The target is a PEGA domain-containing protein from Nitrospinaceae, and the sequence used here may be just one of its domains. Its binding site combines strand residues, many of them polar or charged, with largely nonpolar loop residues.

Target sequence: MQYIQVKYPERRQVLMDDVEVGFTRDREGKECVLEIPEGSHTIRLGGLHDFLPLAQDVDLSQTSRDNPQRLEFIPATDRIPAP

The binder is a nanobody (VHH), with residues numbered sequentially along the chain and not by an antibody scheme.

Starting design: QVQLVESGGGSVQAGGSLRLSCAASGNIRSINVVGWFRQAPGKEREGVAALALFNGKTYYADSVKGRFTVSLDNAKNTVYLQMNSLKPEDTALYYCAARTYFSREGLDDPSEYQYWGQGTQVTVSA

Predicted starting complex, target first:
Amino acid sequence: MQYIQVKYPERRQVLMDDVEVGFTRDREGKECVLEIPEGSHTIRLGGLHDFLPLAQDVDLSQTSRDNPQRLEFIPATDRIPAP
Amino acid sequence: QVQLVESGGGSVQAGGSLRLSCAASGNIRSINVVGWFRQAPGKEREGVAALALFNGKTYYADSVKGRFTVSLDNAKNTVYLQMNSLKPEDTALYYCAARTYFSREGLDDPSEYQYWGQGTQVTVSA
């Protein structure tokens, strides 16, 4: 099993290859670390399509719960970040 | 599988300009970030610039900020690095790289990128 952390400002369902695998945050607002199978997967959020990018691909190997693959989605209604 | 091919390298005198190209082919819809890296002899590969494809946002190393500009030509699936006011310190082998996911972390970290070009040499003489 491999591990991902999906960053988003709100609690949203995380979908791996269109299958629900958990949430971005728990009900207390803490970021979650999710277990998913090794290999190539497409990650997106559930619910309204108000986030960017609409989907992202990862190819998971050599992750751990303490060192997950991190990826980020940004709310589409916010101004595009200037960083 | 994504293929990246750099071009546009060469020799110039200090103060000159060059434009590097990174042509992408294959499964390019899977790419979220394109980064430029460089490696001078005897040094580690360092991040130079990055472009987030979904919104066009660019990121630059402090050493090149204000002199280098990244841009995208969607019609040609090509990312450019315009290098102005070149210095001898900019001499290096330049690589483009592609990352399938987006995070604001690790934009300058070569280990975060899945696909790499072969590199193009830039030489800046005093």

Every structure and outcome described here is a model's prediction, and none comes from an experiment. In the starting model, the binder's CDR3 lies against the target's strands around Gln56, Asp57 and Gln69 to Glu72, while CDR2 reaches the loop residues Leu52, Pro53 and Ile74. Each variant is one edit to the baseline, meaning the best design so far, and is compared with it.

## Variant 1: Phe54 to Tyr

When introduced into the binder's CDR2, Phe54 to Tyr is predicted to impair binding. The phenylalanine rests on the target's Leu52, Pro53 and Ile74, whereas the tyrosine variant cannot be placed reliably. This nonpolar patch may have no room or hydrogen-bond partner for the added hydroxyl.

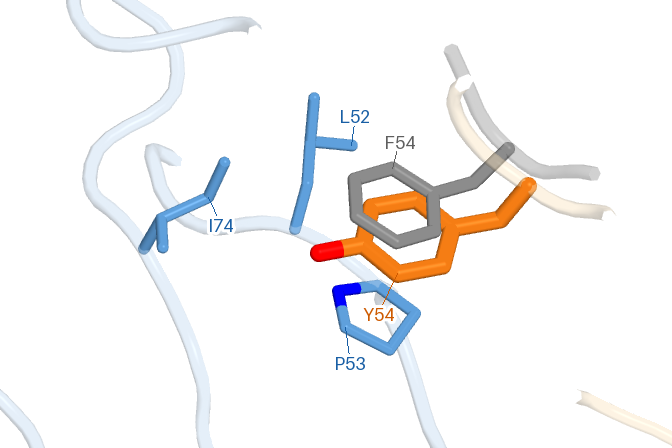
Phe54 to Tyr beside Leu52, Pro53 and Ile74, with the old side chain in gray, the new one in orange and target residues in blue. Here and below, any dashes link polar atoms that lie close in one sampled model; a bond that most other predictions lack is treated as absent in the text.

## Variant 2: Tyr101 to Leu

The expectation is that Tyr101 to Leu, in CDR3, weakens binding. The tyrosine lies against the target's Gln56, Gln69 and Leu71 and hydrogen-bonds to Gln69. With leucine, the binder's position becomes uncertain. A branched aliphatic side chain may fit this partly polar surface poorly.

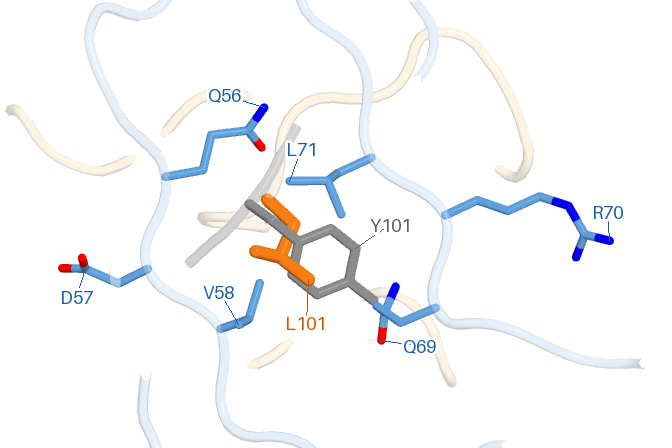
Tyr101 to Leu, with the target's Gln56, Gln69 and Leu71.

## Variant 3: Ser30 to Met

Carrying Ser30 to Met in CDR1, the binder is predicted to bind about as well as the baseline. The serine only grazes the target's Asp57, so there is little contact to lose. The variant's placement is too uncertain to show what methionine does, and the starting design remains the baseline.

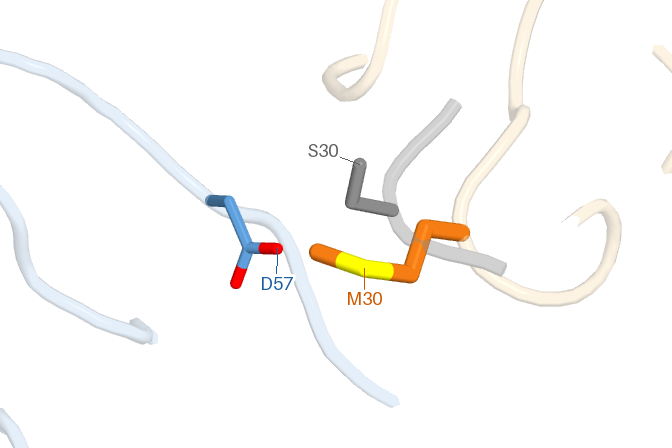
Ser30 to Met near the target's Asp57.

## Variant 4: Tyr101 to Arg

For modelled binding, Tyr101 to Arg is detrimental. The edit removes the ring that covers the target's Gln56, Gln69 and Leu71, and no dependable arrangement of the complex emerges. A long, charged side chain may be hard to accommodate on these uncharged residues.

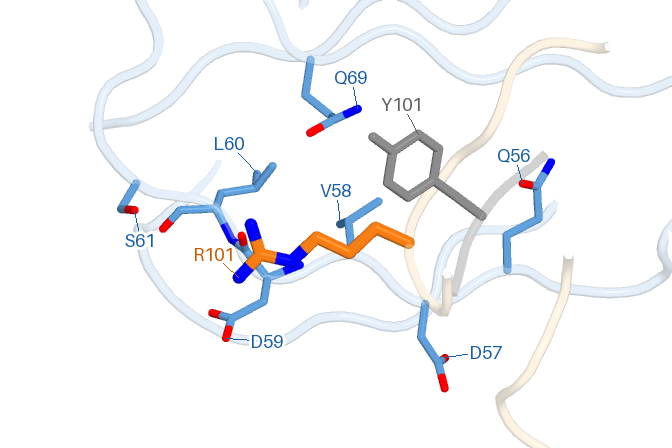
Tyr101 to Arg, overlaid on the earlier design's pose, with the target's Gln56 to Ser61 and Gln69.

## Variant 5: Asn32 to Asp

Following Asn32 to Asp in CDR1, predicted binding is reduced. The asparagine sits in light contact with the target's Pro53, Ala55 and Gln56, and the aspartate variant has no well-defined docking. Since the shape hardly changes, the likely cost is gaining a negative charge or losing the amide's hydrogen-bond donor.

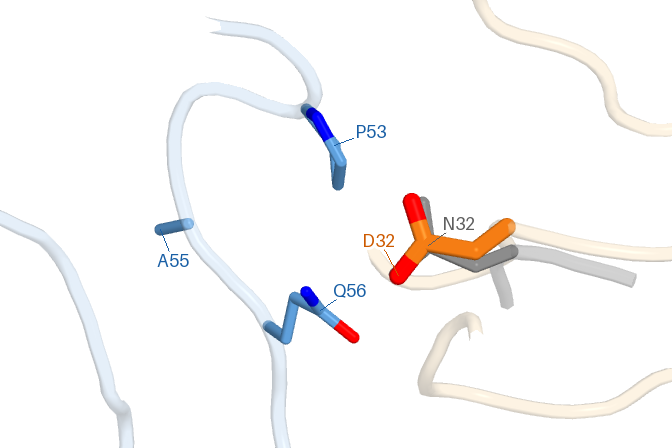
Asn32 to Asp beside the target's Pro53, Ala55 and Gln56.

## Variant 6: Ser103 to Leu

Introduced into CDR3, Ser103 to Leu impairs computed binding. The serine brushes the target's Arg70, Leu71 and Glu72, while leucine leaves the binding geometry unresolved. Light contact need not mean spare room, and the larger side chain may crowd this strand.

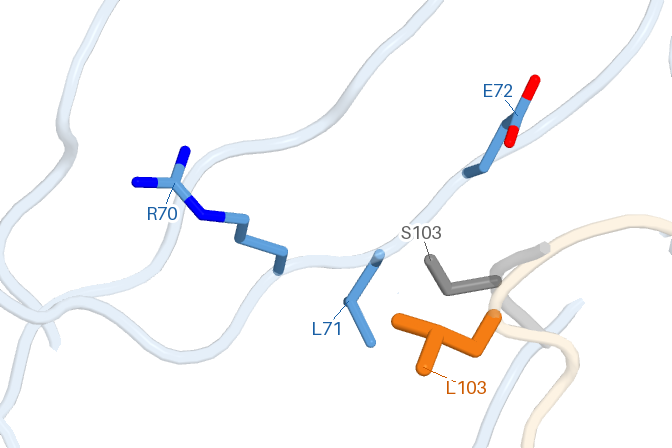
Ser103 to Leu alongside the target's Arg70, Leu71 and Glu72.

## Variant 7: Phe102 to Leu

Phe102 to Leu, also in CDR3, is expected to weaken binding. The phenylalanine packs against the target's Glu72 and Ile74, and its backbone hydrogen-bonds to Gln56 and to the backbone of Glu72. The leucine variant cannot be positioned with confidence. Leucine keeps the hydrophobic character, which suggests that the ring's size or flatness matters.

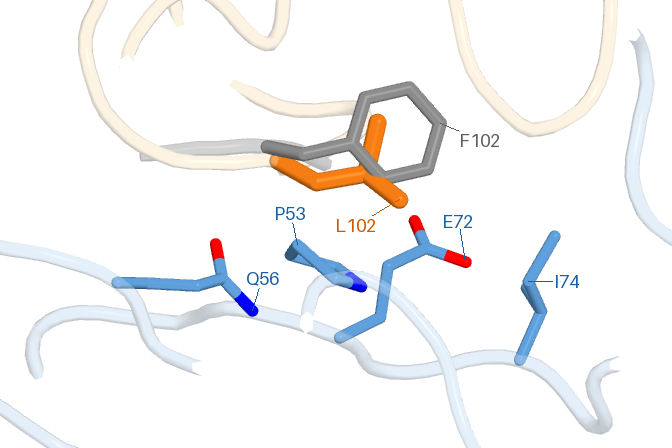
Phe102 to Leu among the target's Pro53, Gln56, Glu72 and Ile74.

## Variant 8: Phe102 to Asn

With Phe102 to Asn, the binder's predicted interaction is weaker than the baseline's. Asparagine could in principle make the same backbone hydrogen bonds, but it offers little surface to the target's Glu72 and Ile74, and the docking is again uncertain. The ring may help hold that backbone in place.

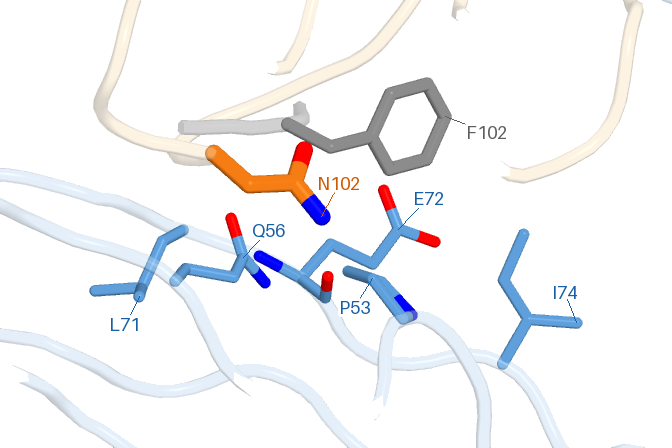
Phe102 to Asn, overlaid on the earlier design's pose, with the target's Gln56, Glu72 and Ile74.

## Variant 9: Tyr101 to Phe

For predicted binding, Tyr101 to Phe is beneficial. The ring still lies on the target's Gln69 and Leu71, although the hydrogen bond to Gln69 and the packing against Gln56 drop out. That bond is evidently dispensable, but the contacts do not explain the gain. Phe101 joins the baseline.

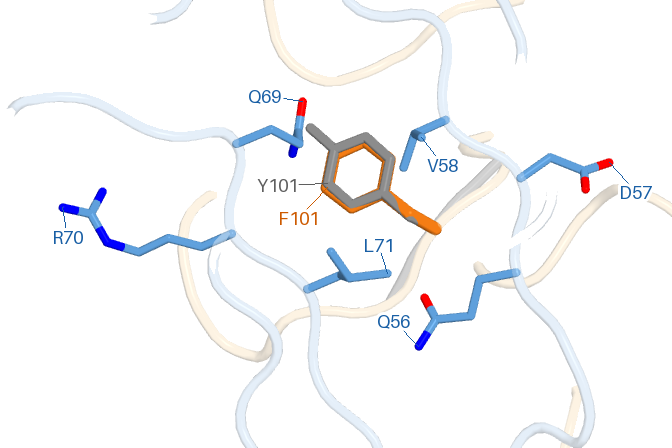
Tyr101 to Phe, with the target's Gln56, Gln69 and Leu71.

## Variant 10: Thr100 to Asp

After Thr100 to Asp in CDR3, modelled binding is reduced. The threonine sits against the target's Asp57 and hydrogen-bonds to its backbone, whereas the variant has no trustworthy placement. Aspartate lacks the hydroxyl donor and probably brings unwelcome negative charge close to the target's Asp57 and Asp59.

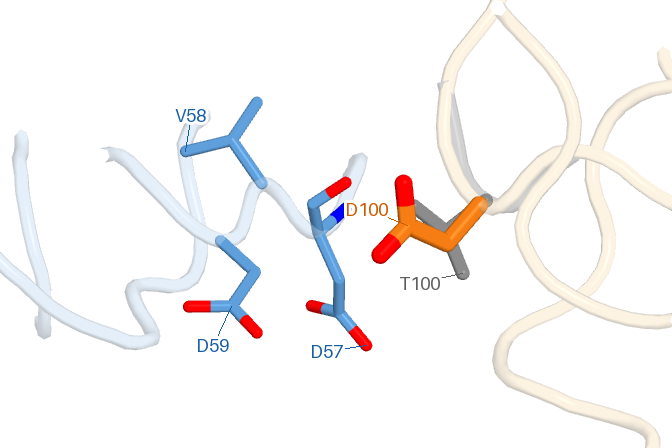
Thr100 to Asp, overlaid on the earlier design's pose, with the target's Asp57, Val58 and Asp59.

## Variant 11: Ser30 to Arg

When introduced into this binder, Ser30 to Arg improves predicted binding. Where serine hardly reaches the target's Asp57, arginine lies against it and forms a salt bridge. Methionine supplies length without a benefit, so the positive charge probably makes the difference. The baseline now carries Arg30 and Phe101.

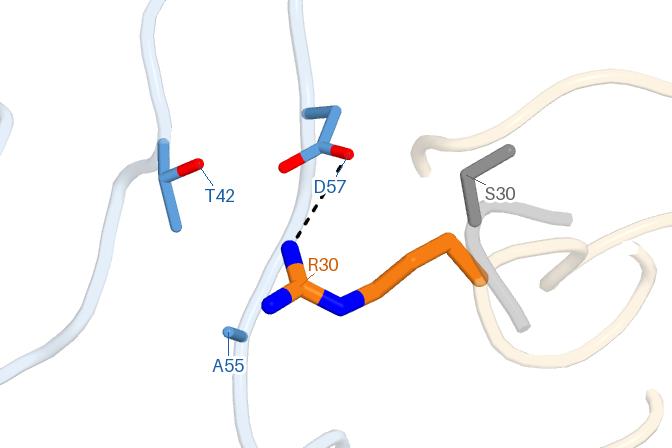
Ser30 to Arg near the target's Thr42, Ala55 and Asp57.

## Variant 12: Phe54 to Tyr

On the updated baseline, Phe54 to Tyr is expected to weaken binding greatly. Phenylalanine still covers the target's Leu52, Pro53 and Ile74, and tyrosine again leaves the complex poorly defined. The hydroxyl appears unsuited to this patch in both backgrounds.

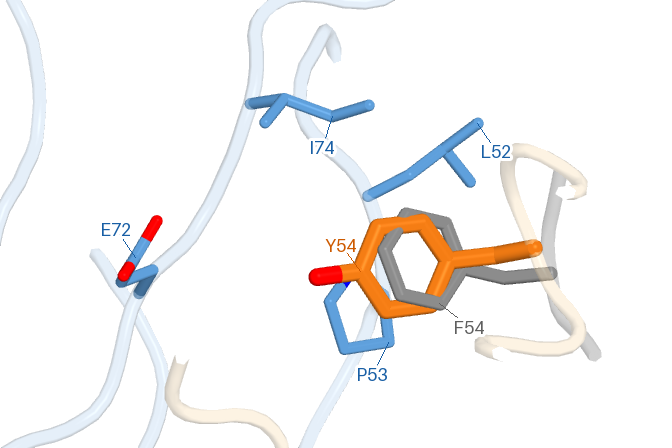
Phe54 to Tyr, with the target's Leu52, Pro53, Glu72 and Ile74.

## Variant 13: Asn32 to Gly

Carrying Asn32 to Gly, the binder forms a weaker modelled interaction than the baseline. The asparagine by now packs against the target's Pro53, while glycine makes no consistent contact. The binder's Phe101 also loses the packing against the target's Gln56 that it has in this baseline. Together with the aspartate result, this suggests that a neutral amide here helps seat the binder.

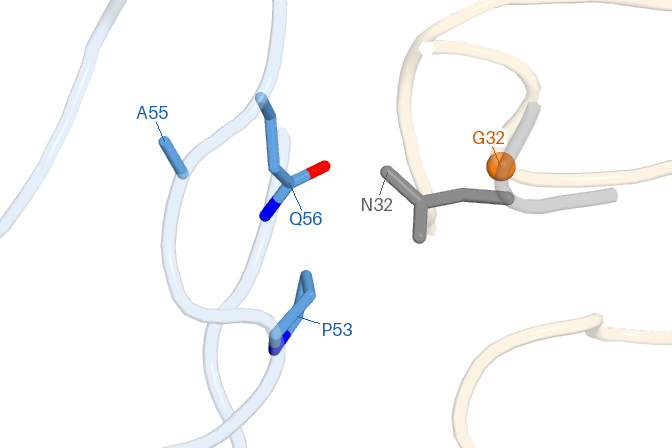
Asn32 to Gly beside the target's Pro53, Ala55 and Gln56.

## Variant 14: Arg30 to Glu

For computed binding, Arg30 to Glu is highly detrimental. The edit removes the salt-bridge partner of the target's Asp57, and the binder can no longer be placed reliably. An attraction between opposite charges likely becomes a repulsion between carboxylates.

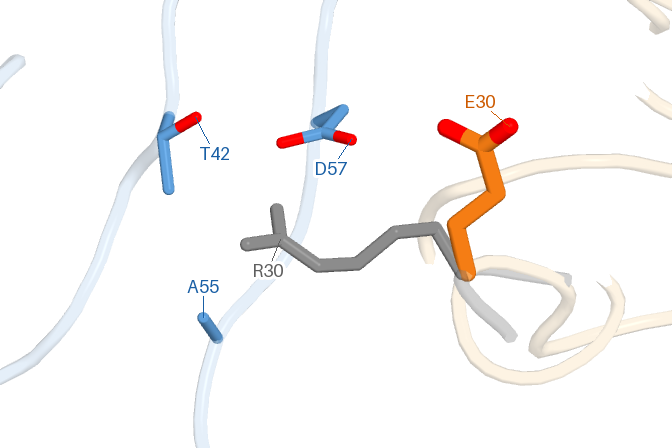
Arg30 to Glu near the target's Thr42, Ala55 and Asp57.

## Variant 15: Phe54 to Gly

Following Phe54 to Gly, predicted binding is sharply reduced. No side chain remains to cover the target's Leu52, Pro53 and Ile74, and the docking is uncertain. Both deleting the ring and adding a hydroxyl are costly, which points to a close hydrophobic fit.

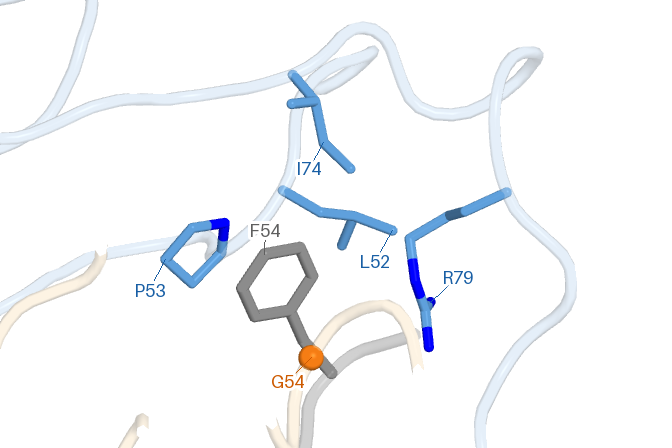
Phe54 to Gly, with the target's Leu52, Pro53, Ile74 and Arg79.

## Variant 16: Arg30 to Tyr

Introduced into the baseline, Arg30 to Tyr is predicted to impair binding severely. Tyrosine cannot reproduce the salt bridge to the target's Asp57, and no clear binding mode emerges. Bulk and a hydrogen-bond donor seem to be poor substitutes for positive charge.

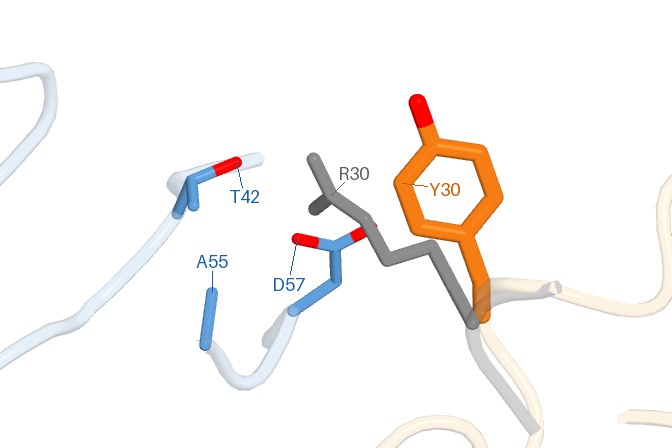
Arg30 to Tyr, overlaid on the earlier design's pose, with the target's Thr42, Ala55 and Asp57.

## Variant 17: Arg104 to Thr

The expectation is that Arg104 to Thr, in CDR3, leaves binding about the same. Threonine trades the salt bridge to the target's Glu72 for a hydrogen bond, while keeping the packing and backbone hydrogen bond to that residue. The binder's Ser103 gains packing and a hydrogen bond with Glu72, and its Arg30 gains a hydrogen bond to the target's Thr42. These may offset the lost charge pair. The baseline keeps Arg104.

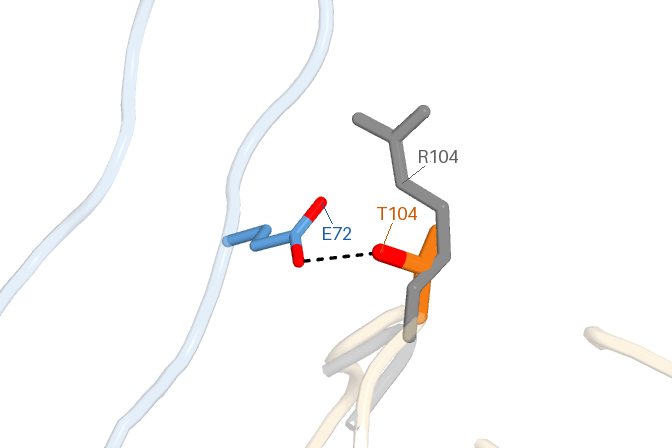
Arg104 to Thr beside the target's Glu72.

## Variant 18: Phe101 to Asn

With Phe101 to Asn, the binder's predicted interaction is stronger than the baseline's. The ring packs against the target's Gln56 and Gln69, whereas asparagine only skims Gln56, Asp57, Val58, Gln69 and Leu71.

The gains appear elsewhere. The binder's Asn32 hydrogen-bonds to the backbone of the target's Ala55, Thr100 pairs backbone to backbone with the target's Asp57, and Phe102 packs against the target's Pro53. Meanwhile, the binder's Glu105 loses its salt bridges to the target's Lys7 and Arg70. A small polar residue may let its neighbors settle more closely, though size alone cannot explain why phenylalanine fares better than leucine. Asn101 is carried forward.

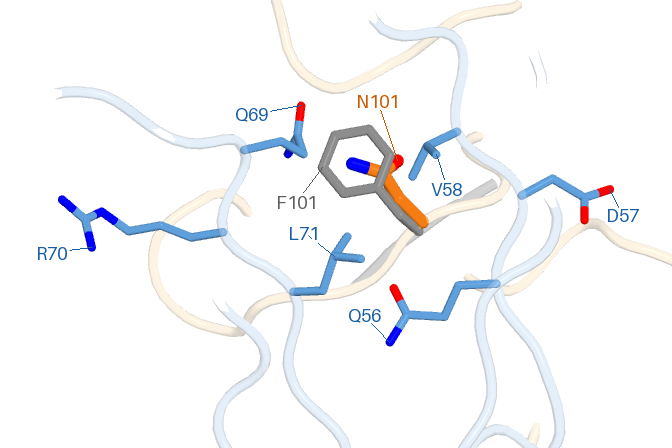
Phe101 to Asn, with the target's Gln56, Asp57, Val58, Gln69 and Leu71.

## Variant 19: Gln114 to Lys

For modelled binding, Gln114 to Lys in CDR3 is beneficial. Glutamine has no lasting contact with the target, while lysine forms a salt bridge with the target's Asp59. The gain plausibly comes from adding a charge pair at a position with no steady contact to sacrifice. Lys114 is kept.

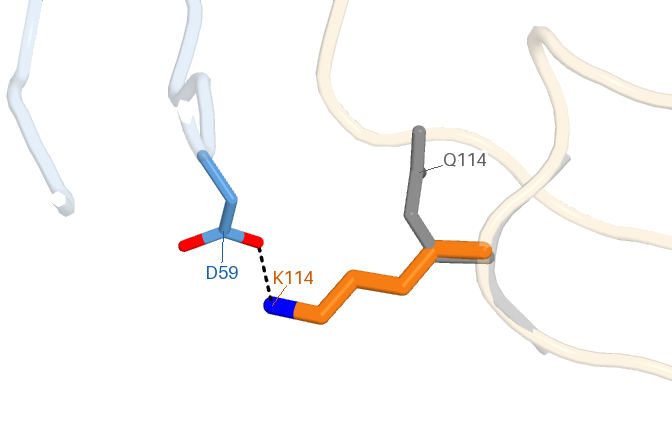
Gln114 to Lys beside the target's Asp59.

## The resulting design

The best design overall is variant 19, which differs from the start by Ser30 to Arg, Tyr101 to Asn and Gln114 to Lys. Its predicted binding is far better than the starting design's, and its interface is modelled with confidence.

Final design: QVQLVESGGGSVQAGGSLRLSCAASGNIRRINVVGWFRQAPGKEREGVAALALFNGKTYYADSVKGRFTVSLDNAKNTVYLQMNSLKPEDTALYYCAARTNFSREGLDDPSEYKYWGQGTQVTVSA

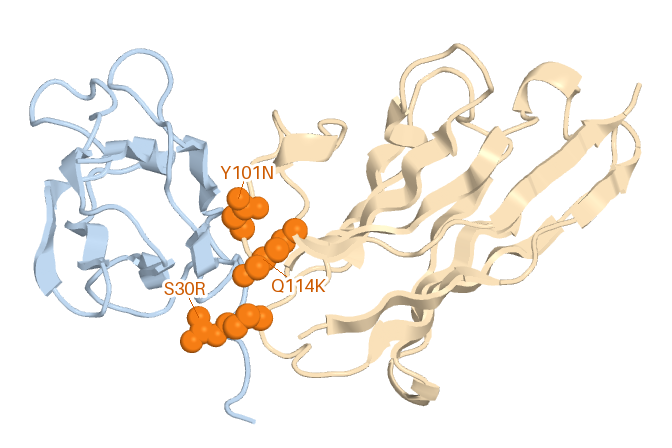
The whole final complex, with the target in pale blue, the binder in pale orange and the side chains that differ from the start as orange spheres.

## What this target wants

The predictions favor positive charge facing the target's Asp57 and Asp59, supplied by the binder's Arg30 and Lys114. They also favor phenylalanine at binder position 54, covering the target's Leu52, Pro53 and Ile74, and at 102, against its Pro53 and Glu72.

Backbone hydrogen bonds tie the binder's Thr100 to the target's Asp57, Phe102 to its Gln56 and Glu72, and Arg104 to its Glu72. The salt bridge at 104 appears optional, since threonine does about as well. The preferred residues at binder positions 32, 100, 101 and 103 are small, neutral and polar: asparagine, threonine, asparagine and serine, respectively. The binder's Glu112 also hydrogen-bonds to the target's Gln69, but its contribution is untested.

On the binder, the predictions argue against acidic residues at 30, 32 and 100, tyrosine at 30 or 54, glycine at 32 or 54, leucine at 101, 102 or 103, arginine at 101 and asparagine at 102.